Nanobody replacements against a molybdopterin synthase sulfur carrier subunit

The nanobody covers a surface formed mainly by a helix and a neighbouring loop on its target, the molybdopterin synthase sulfur carrier subunit from the TACK group of archaea. Hydrophobic side chains lie there among charged ones and exposed backbone. All structures and binding outcomes described here come from computation, not measurement.

Target sequence: MPKLAKVKVVFPSVIANVTAGEREIEVSASTLREVIDRLVAKYGDAIRDRIFDSSGNLRKLLNFYVNGKNVSFLKQLETQLKDGDKILILPTVSGG

Starting nanobody: EVQLVESGGGLVQPGRSLTLSCAASGFISPYGRSGWYRQAPGKQRELVAAIFFAKTTYIDSVRGRFTISRDNAKNSIYLQMNSLRPEDTALYYCARIPYGINSSSAPAYWGQGTQVTVSS

Backbone model:
Amino acid sequence: MPKLAKVKVVFPSVIANVTAGEREIEVSASTLREVIDRLVAKYGDAIRDRIFDSSGNLRKLLNFYVNGKNVSFLKQLETQLKDGDKILILPTVSGG
Amino acid sequence: EVQLVESGGGLVQPGRSLTLSCAASGFISPYGRSGWYRQAPGKQRELVAAIFFAKTTYIDSVRGRFTISRDNAKNSIYLQMNSLRPEDTALYYCARIPYGINSSSAPAYWGQGTQVTVSS
């Protein structure tokens, strides 16, 4: 069932400043990896520098949630998505 | 089950050019790291060129002669090889490394290689 799902991606303020002020967008994708690929395609180098570290992997201090559940409890980048899912990107703050 | 397939190798005279292509049989994120490696007979496989977003790196012996590039729409990477020399003779492989979470090393995808022979 590799159907594309229409999902909403919600940006924290620290990322929204490189998305032209967009706090929420809709993306069609089947996995979290595809959502991230589409974000990089849409917003270019500015979002790339915000979410990737110097070794080319997603920054350790960013957390990704699908419907409120951290993907560390799911299948990480390969977490499958369904229509209406909400993806939240949150930075880890100090003291966390 | 994603496979990488190189093409564009061949036999050429010194000073000539070749363009190598590397295509994936399925989806690999275009935003990982990618590179070209080569192995001459009796030698270890060595990195030739790498690309990550806009950043490129080259070994000294090919700098200024070889150019790595990527076409995200075709999900392909290329190696333009100009001013070829006999010492460039090798089996050339492409490799692609998807990005991961938490700085985890992701397994690389490798092709089977394409032969480049530079001889007069």
């Amino acid at each position: 069932m590799p159907k594309l799902a229409k999902v909403k991606v919600v940006f924290p303020s620290v990322i929204a400043n490189v998305t032209a002020g967009e706090r929420e967008i809709e993306v069609s994708a089947s996995t979290l990896r595809e959502v991230i690929d589409r974000l990089v395609a849409k917003y270019g180098d500015a979002i790339r520098d915000r979410i990737f570290d110097s070794s080319g992997n997603l920054r350790k201090l960013l957390n990704f949630y699908v419907n409120g559940k951290n993907v560390s409890f799911l299948k990480q980048l390969e977490t499958q998505l369904k229509d209406g899912d909400k993806i939240l990107i949150l930075p880890t703050v100090s003291g966390g | 089950e994603v496979q990488l397939v190189e093409s564009g190798g061949g036999l050429v005279q010194p000073g000539r050019s070749l363009t190598l292509s590397c295509a994936a049989s399925g989806f690999i994120s275009p935003y990982g790291r990618s590179g070209w490696y080569r192995q001459a007979p009796g030698k270890q496989r060595e990195l030739v060129a790498a690309i990550f977003f806009a950043k490129t790196t080259y070994i000294d012996s090919v700098r200024g002669r070889f150019t790595i590039s990527r076409d995200n729409a075709k999900n392909s990477i290329y190696l333009q090889m100009n001013s070829l020399r006999p010492e460039d003779t090798a089996l050339y492989y492409c490799a692609r490394i998807p990005y991961g979470i938490n700085s985890s090393s992701a397994p690389a995808y490798w092709g089977q290689g394409t032969q480049v022979t530079v001889s007069s």

Residues are numbered sequentially along each chain, without an antibody scheme. At the start, the binder's CDR1 loop lies against the helix around target D37, CDR2 meets target R48 and G56, and CDR3 reaches between the helix and the loop around target L58. Every replacement is in the binder, and each mutant is made from and compared with the parent, the best design so far.

1. What do R33L in CDR1 and A54Q in CDR2 do? The modelled interface deteriorates sharply. Binder R33 hydrogen-bonds to the backbone of target S55, while A54 has no stable contact. Leucine's side chain cannot make that bond, a possible cause, but the mutant cannot be placed reliably on the target.

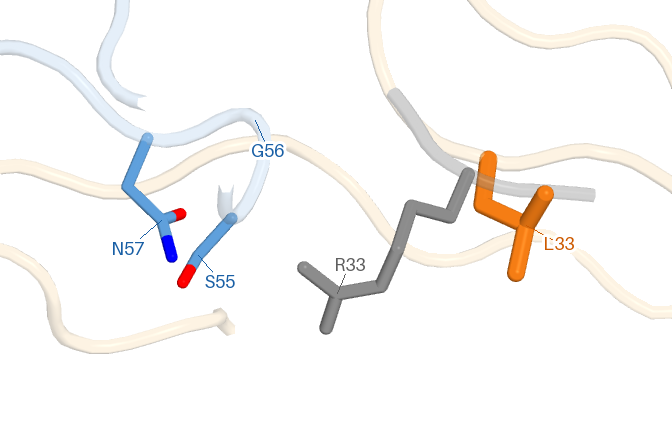
R33L near target S55, G56 and N57, with the old side chain gray, the new one orange and target residues blue. The close-ups each come from a single predicted structure, whose polar contacts are dashed; the text goes by what most predictions agree on, which may be fewer bonds.

2. How does the binder fare with S29R in CDR1 and S103Y in CDR3? A large deterioration follows, leaving no dependable binding model. The parent's S29 and S103 hydrogen-bond to target D37 and D53, respectively. Serine suits a close approach to these carboxylates, and much larger side chains may not fit.

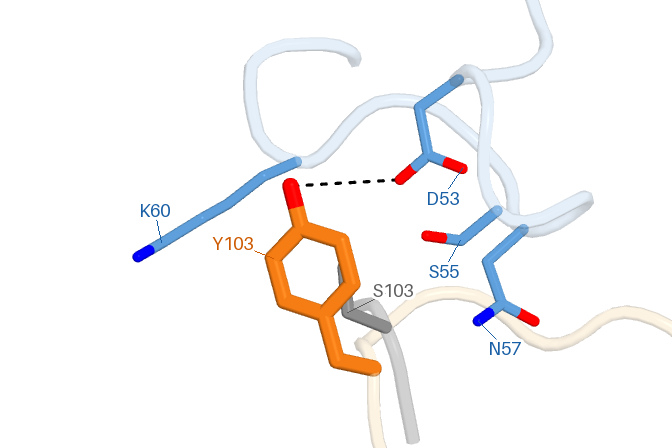
S103Y beside target D53, S55, N57 and K60.

3. What comes of F52L in CDR2 with Y99F in CDR3? The modelled interface improves, and this mutant becomes the parent. Binder L52 keeps the contact with target G56 and adds S55. F99 gives up tyrosine's hydrogen bonds to target D37 and the R33 backbone, but still nestles against target I36, F52, L58 and L77. Leucine may fit the target loop better, though neither replacement is tested alone.

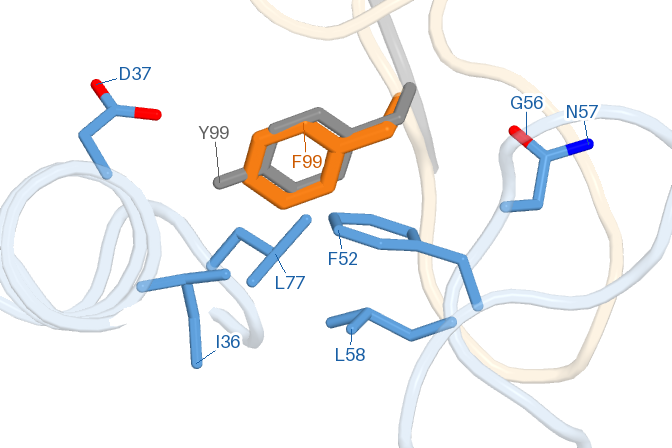
Y99F among target I36, D37, F52, L58 and L77.

4. What if F27W in CDR1 accompanies F99L? The modelled interface deteriorates greatly, and the binder's position becomes uncertain. F27 only grazes target D37, whereas F99 sits among the target's hydrophobic residues. Leucine may fill that space less well than a ring, or tryptophan may crowd the edge.

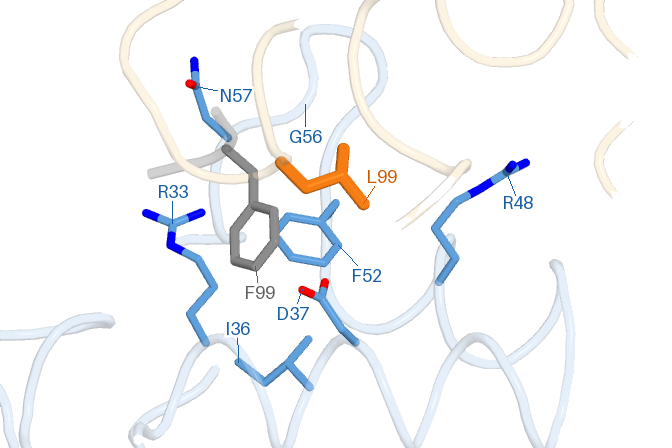
F99L with target R33, I36, D37 and F52.

5. Do N102Q and S103G in CDR3 make a difference? The modelled interface holds about level, so the parent stays. Q102 loses a backbone hydrogen bond to target L58. G103 keeps its own but drops serine's bonds to target D53 and K60. A new bond from binder S105 to target N57 may compensate.

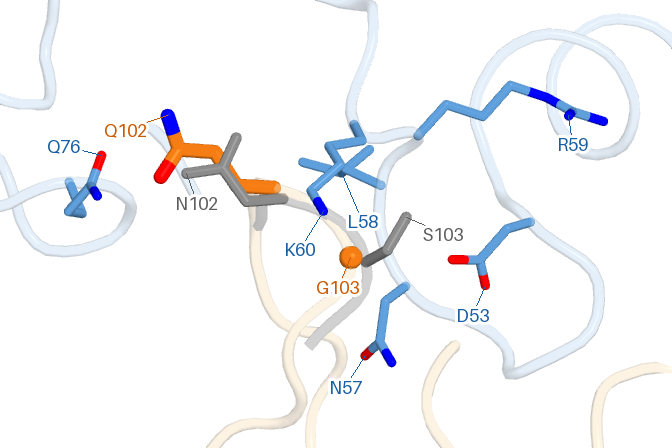
S103G and N102Q near target D53, L58, K60 and Q76.

6. What is the effect of F53Q in CDR2 with S105N in CDR3? They bring a severe deterioration, with no trustworthy model of the complex. Binder F53 rests against target R48 and F52, while S105 merely brushes target N57. Exchanging the ring for a polar amide plausibly costs more than the change at 105.

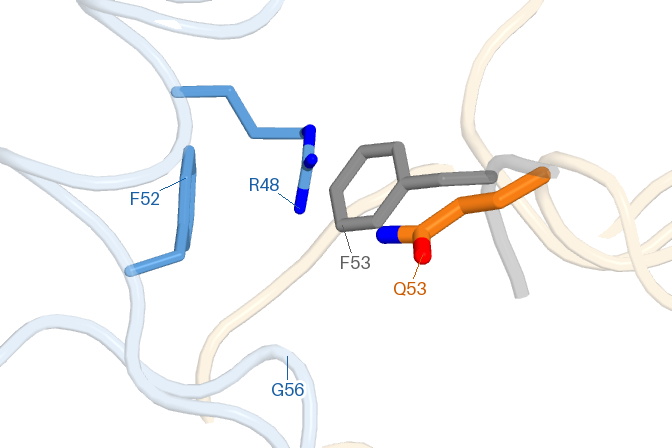
F53Q beside target R48, F52 and G56.

7. How do Y31F in CDR1 and L52S perform together? The modelled interface deteriorates badly, and no clear placement emerges. In the parent, Y31 lies against target D37 and V40, and L52 against target S55 and G56. Serine offers less packing surface, but the missing tyrosine hydroxyl could also matter.

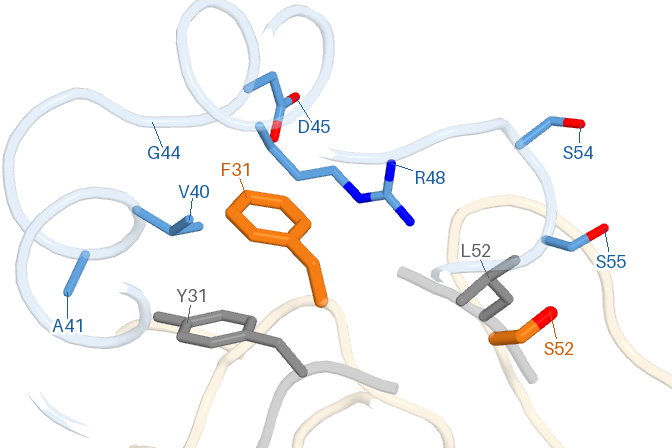
Y31F and L52S with target V40, A41, R48 and S55.

8. What happens with Y31L and N102E? Deterioration is steep, leaving the modelled arrangement in doubt. Leucine removes the ring that covers target D37 and V40. N102 bonds to target L58 through its backbone, which glutamate could also do, so any harm there may come from charge or loop shape.

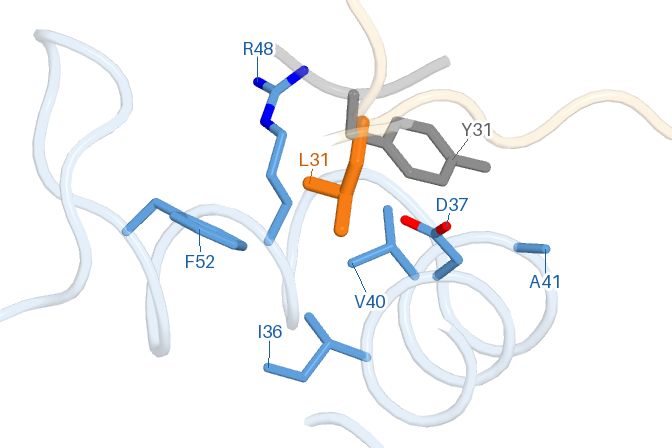
Y31L near target I36, D37, V40 and A41.

9. Where do S29T and P30Y in CDR1 lead? The modelled interface deteriorates heavily, with no convincing fit. S29 hydrogen-bonds to target D37, which P30 touches lightly. Adding a branch at 29 while exchanging rigid proline for a bulky ring may reshape the loop.

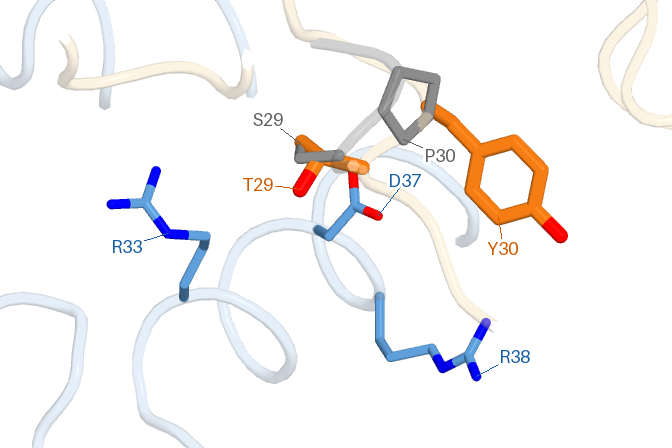
S29T and P30Y beside target R33, D37 and R38.

10. What results from Y31R with F99Y? The modelled interface deteriorates. R31 retains contact with target V40 but loses D37, despite their opposite charges, and binder I101 loses target F64. Y99 regains its hydrogen bonds to target D37 and the R33 backbone, so the lost packing may outweigh them.

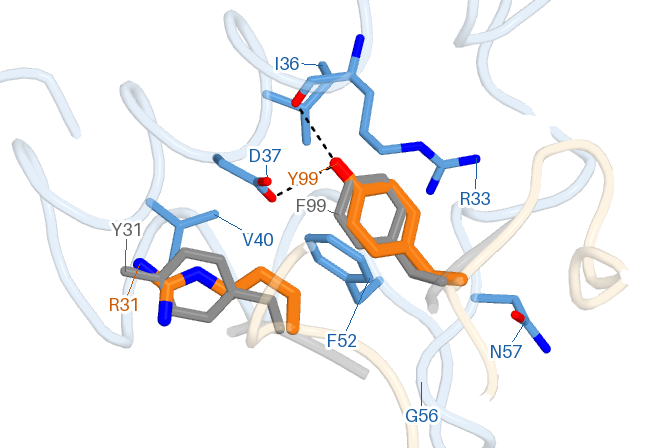
F99Y and Y31R among target R33, I36, D37, V40 and F52.

11. How does CDR3 respond to G100V and I101S? The modelled interface suffers a major deterioration, and the binder has no reliable position. G100 makes backbone hydrogen bonds with target N57 and L58, an approach that valine may obstruct. I101 contacts target L58, F64, Q76 and L77, a largely hydrophobic patch that small, polar serine would probably cover poorly.

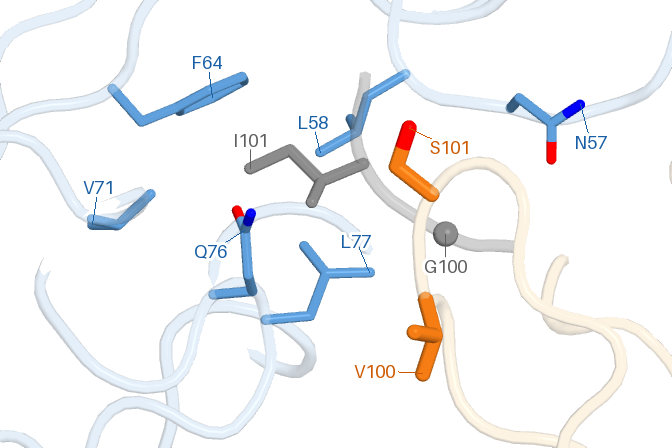
I101S and G100V with target N57, L58, F64, Q76 and L77.

12. What about F53D with S105F? Again the modelled interface deteriorates sharply, without a credible docking arrangement. Aspartate could in principle pair with target R48, but it lacks the broad face that binder F53 lays against target R48 and F52. Added bulk at 105, near target N57, may also interfere.

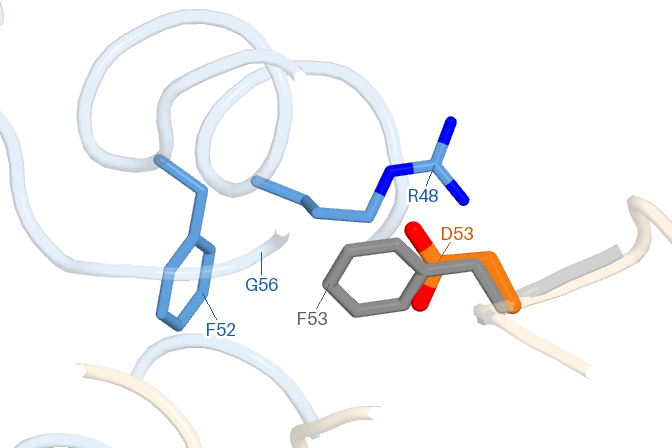
F53D, laid onto the parent's pose, near target R48, F52 and G56.

13. And F53M with S105F? This mutant also deteriorates greatly relative to the parent, and its modelled position is unreliable. Methionine is hydrophobic, yet it does not rescue the pair. Target R48 and F52 may prefer an aromatic partner, although the shared S105F could explain both this result and the previous one.

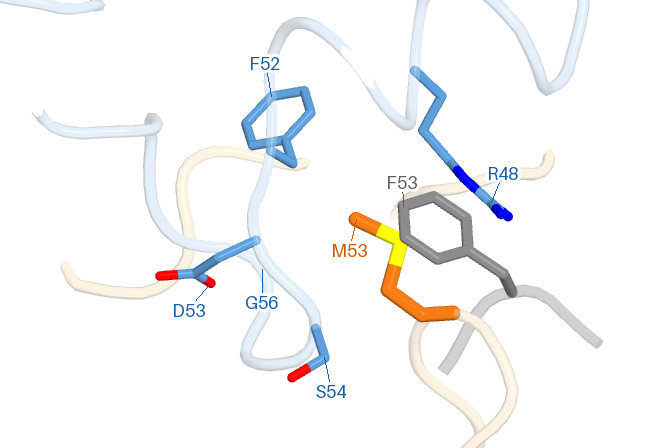
F53M beside target R48, F52, D53 and G56.

14. What follows from N102D and S103R? Together they make the modelled interface deteriorate. D102 has no lasting target contact, and serine's hydrogen bonds to target D53, L58 and K60 disappear. R103 also brings its positive charge close to target K60, suggesting repulsion that glycine in mutant 5 avoids.

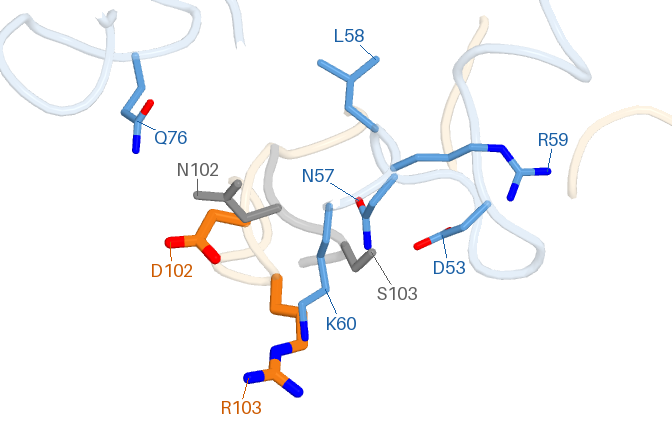
S103R and N102D near target D53, L58, R59 and K60.

15. How does F27H combine with F99Y? The modelled interface improves, and both replacements pass into the new parent. H27 lightly touches target E34, whereas F27 grazed target D37. Y99 restores hydrogen bonds to target D37 and the R33 backbone while keeping its hydrophobic contacts. Histidine may suit this acidic edge, but the credit cannot be divided. The result also points to Y31R as the likelier problem in mutant 10.

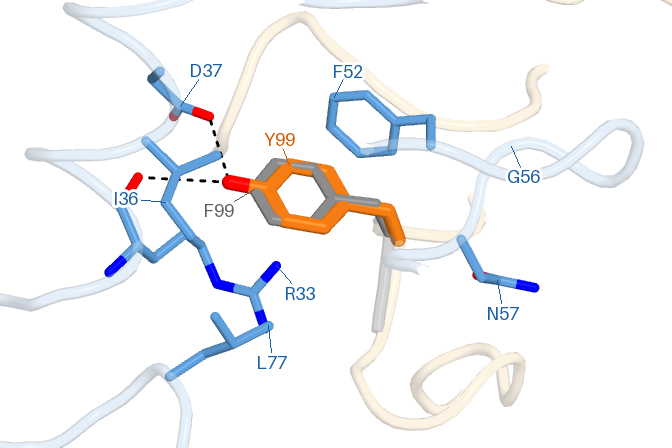
F99Y among target R33, I36, D37, F52 and L77.

16. What does pairing Y31R with N102P produce? The result is a large deterioration, with no well-defined complex in the model. Arginine removes the ring lying on target D37 and V40. Proline lacks a backbone NH and restricts the loop, possibly disrupting the bond to target L58. Mutant 10 keeps its placement with R31, hinting that proline adds damage.

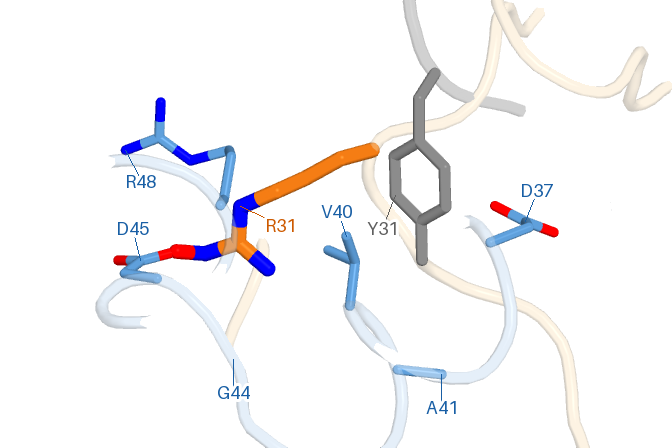
Y31R near target D37, V40, A41 and D45.

17. How do Y99W and N102R turn out? The modelled interface deteriorates severely, leaving the binding geometry unresolved. Tryptophan may be too large for tyrosine's place among target I36, F52, L58 and L77, and it lacks the hydroxyl that bonds to target D37. R102 might also disturb backbone pairing with target L58.

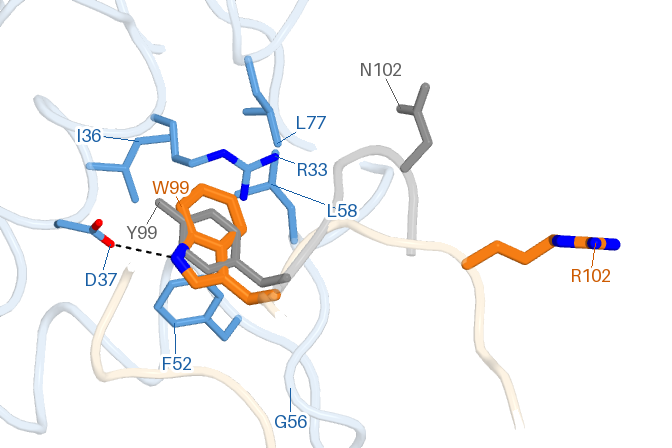
Y99W and N102R with target I36, D37, F52, L58 and L77.

The best design overall is mutant 15: EVQLVESGGGLVQPGRSLTLSCAASGHISPYGRSGWYRQAPGKQRELVAAILFAKTTYIDSVRGRFTISRDNAKNSIYLQMNSLRPEDTALYYCARIPYGINSSSAPAYWGQGTQVTVSS

It differs from the start by F27H and F52L, since position 99 has returned to tyrosine. Its modelled interface improves on the starting one and is predicted with moderate confidence.

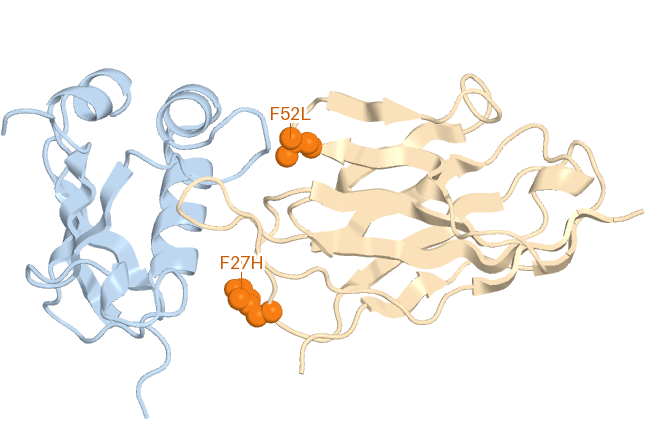
The whole final complex, with the target pale blue, the binder pale orange and the F27H and F52L side chains as orange spheres.

For this target, the predictions favor a CDR3 that combines hydrophobic packing with backbone pairing. That means tyrosine or phenylalanine at binder 99 against target I36, F52, L58 and L77, glycine at 100, and isoleucine at 101 reaching target F64. The backbones of binder 100, 102 and 103 bond to target L58, and neutral side chains fare best at the last two: an amide at 102 and something small at 103. Around this core, the predictions favor serine at binder 29 for target D37, tyrosine at 31 over target V40, leucine at 52 against target S55 and G56, and an aromatic ring at 53 beside target R48, with histidine accepted at peripheral position 27.

The predictions disfavor mutants that remove the rings at binder 31, 53 or 99, enlarge 29, 99 or 100, put serine at 52 or 101, introduce proline at 102, or place charge at 102 or 103. Because every mutant carries a pair of replacements, each preference for a single position remains an inference.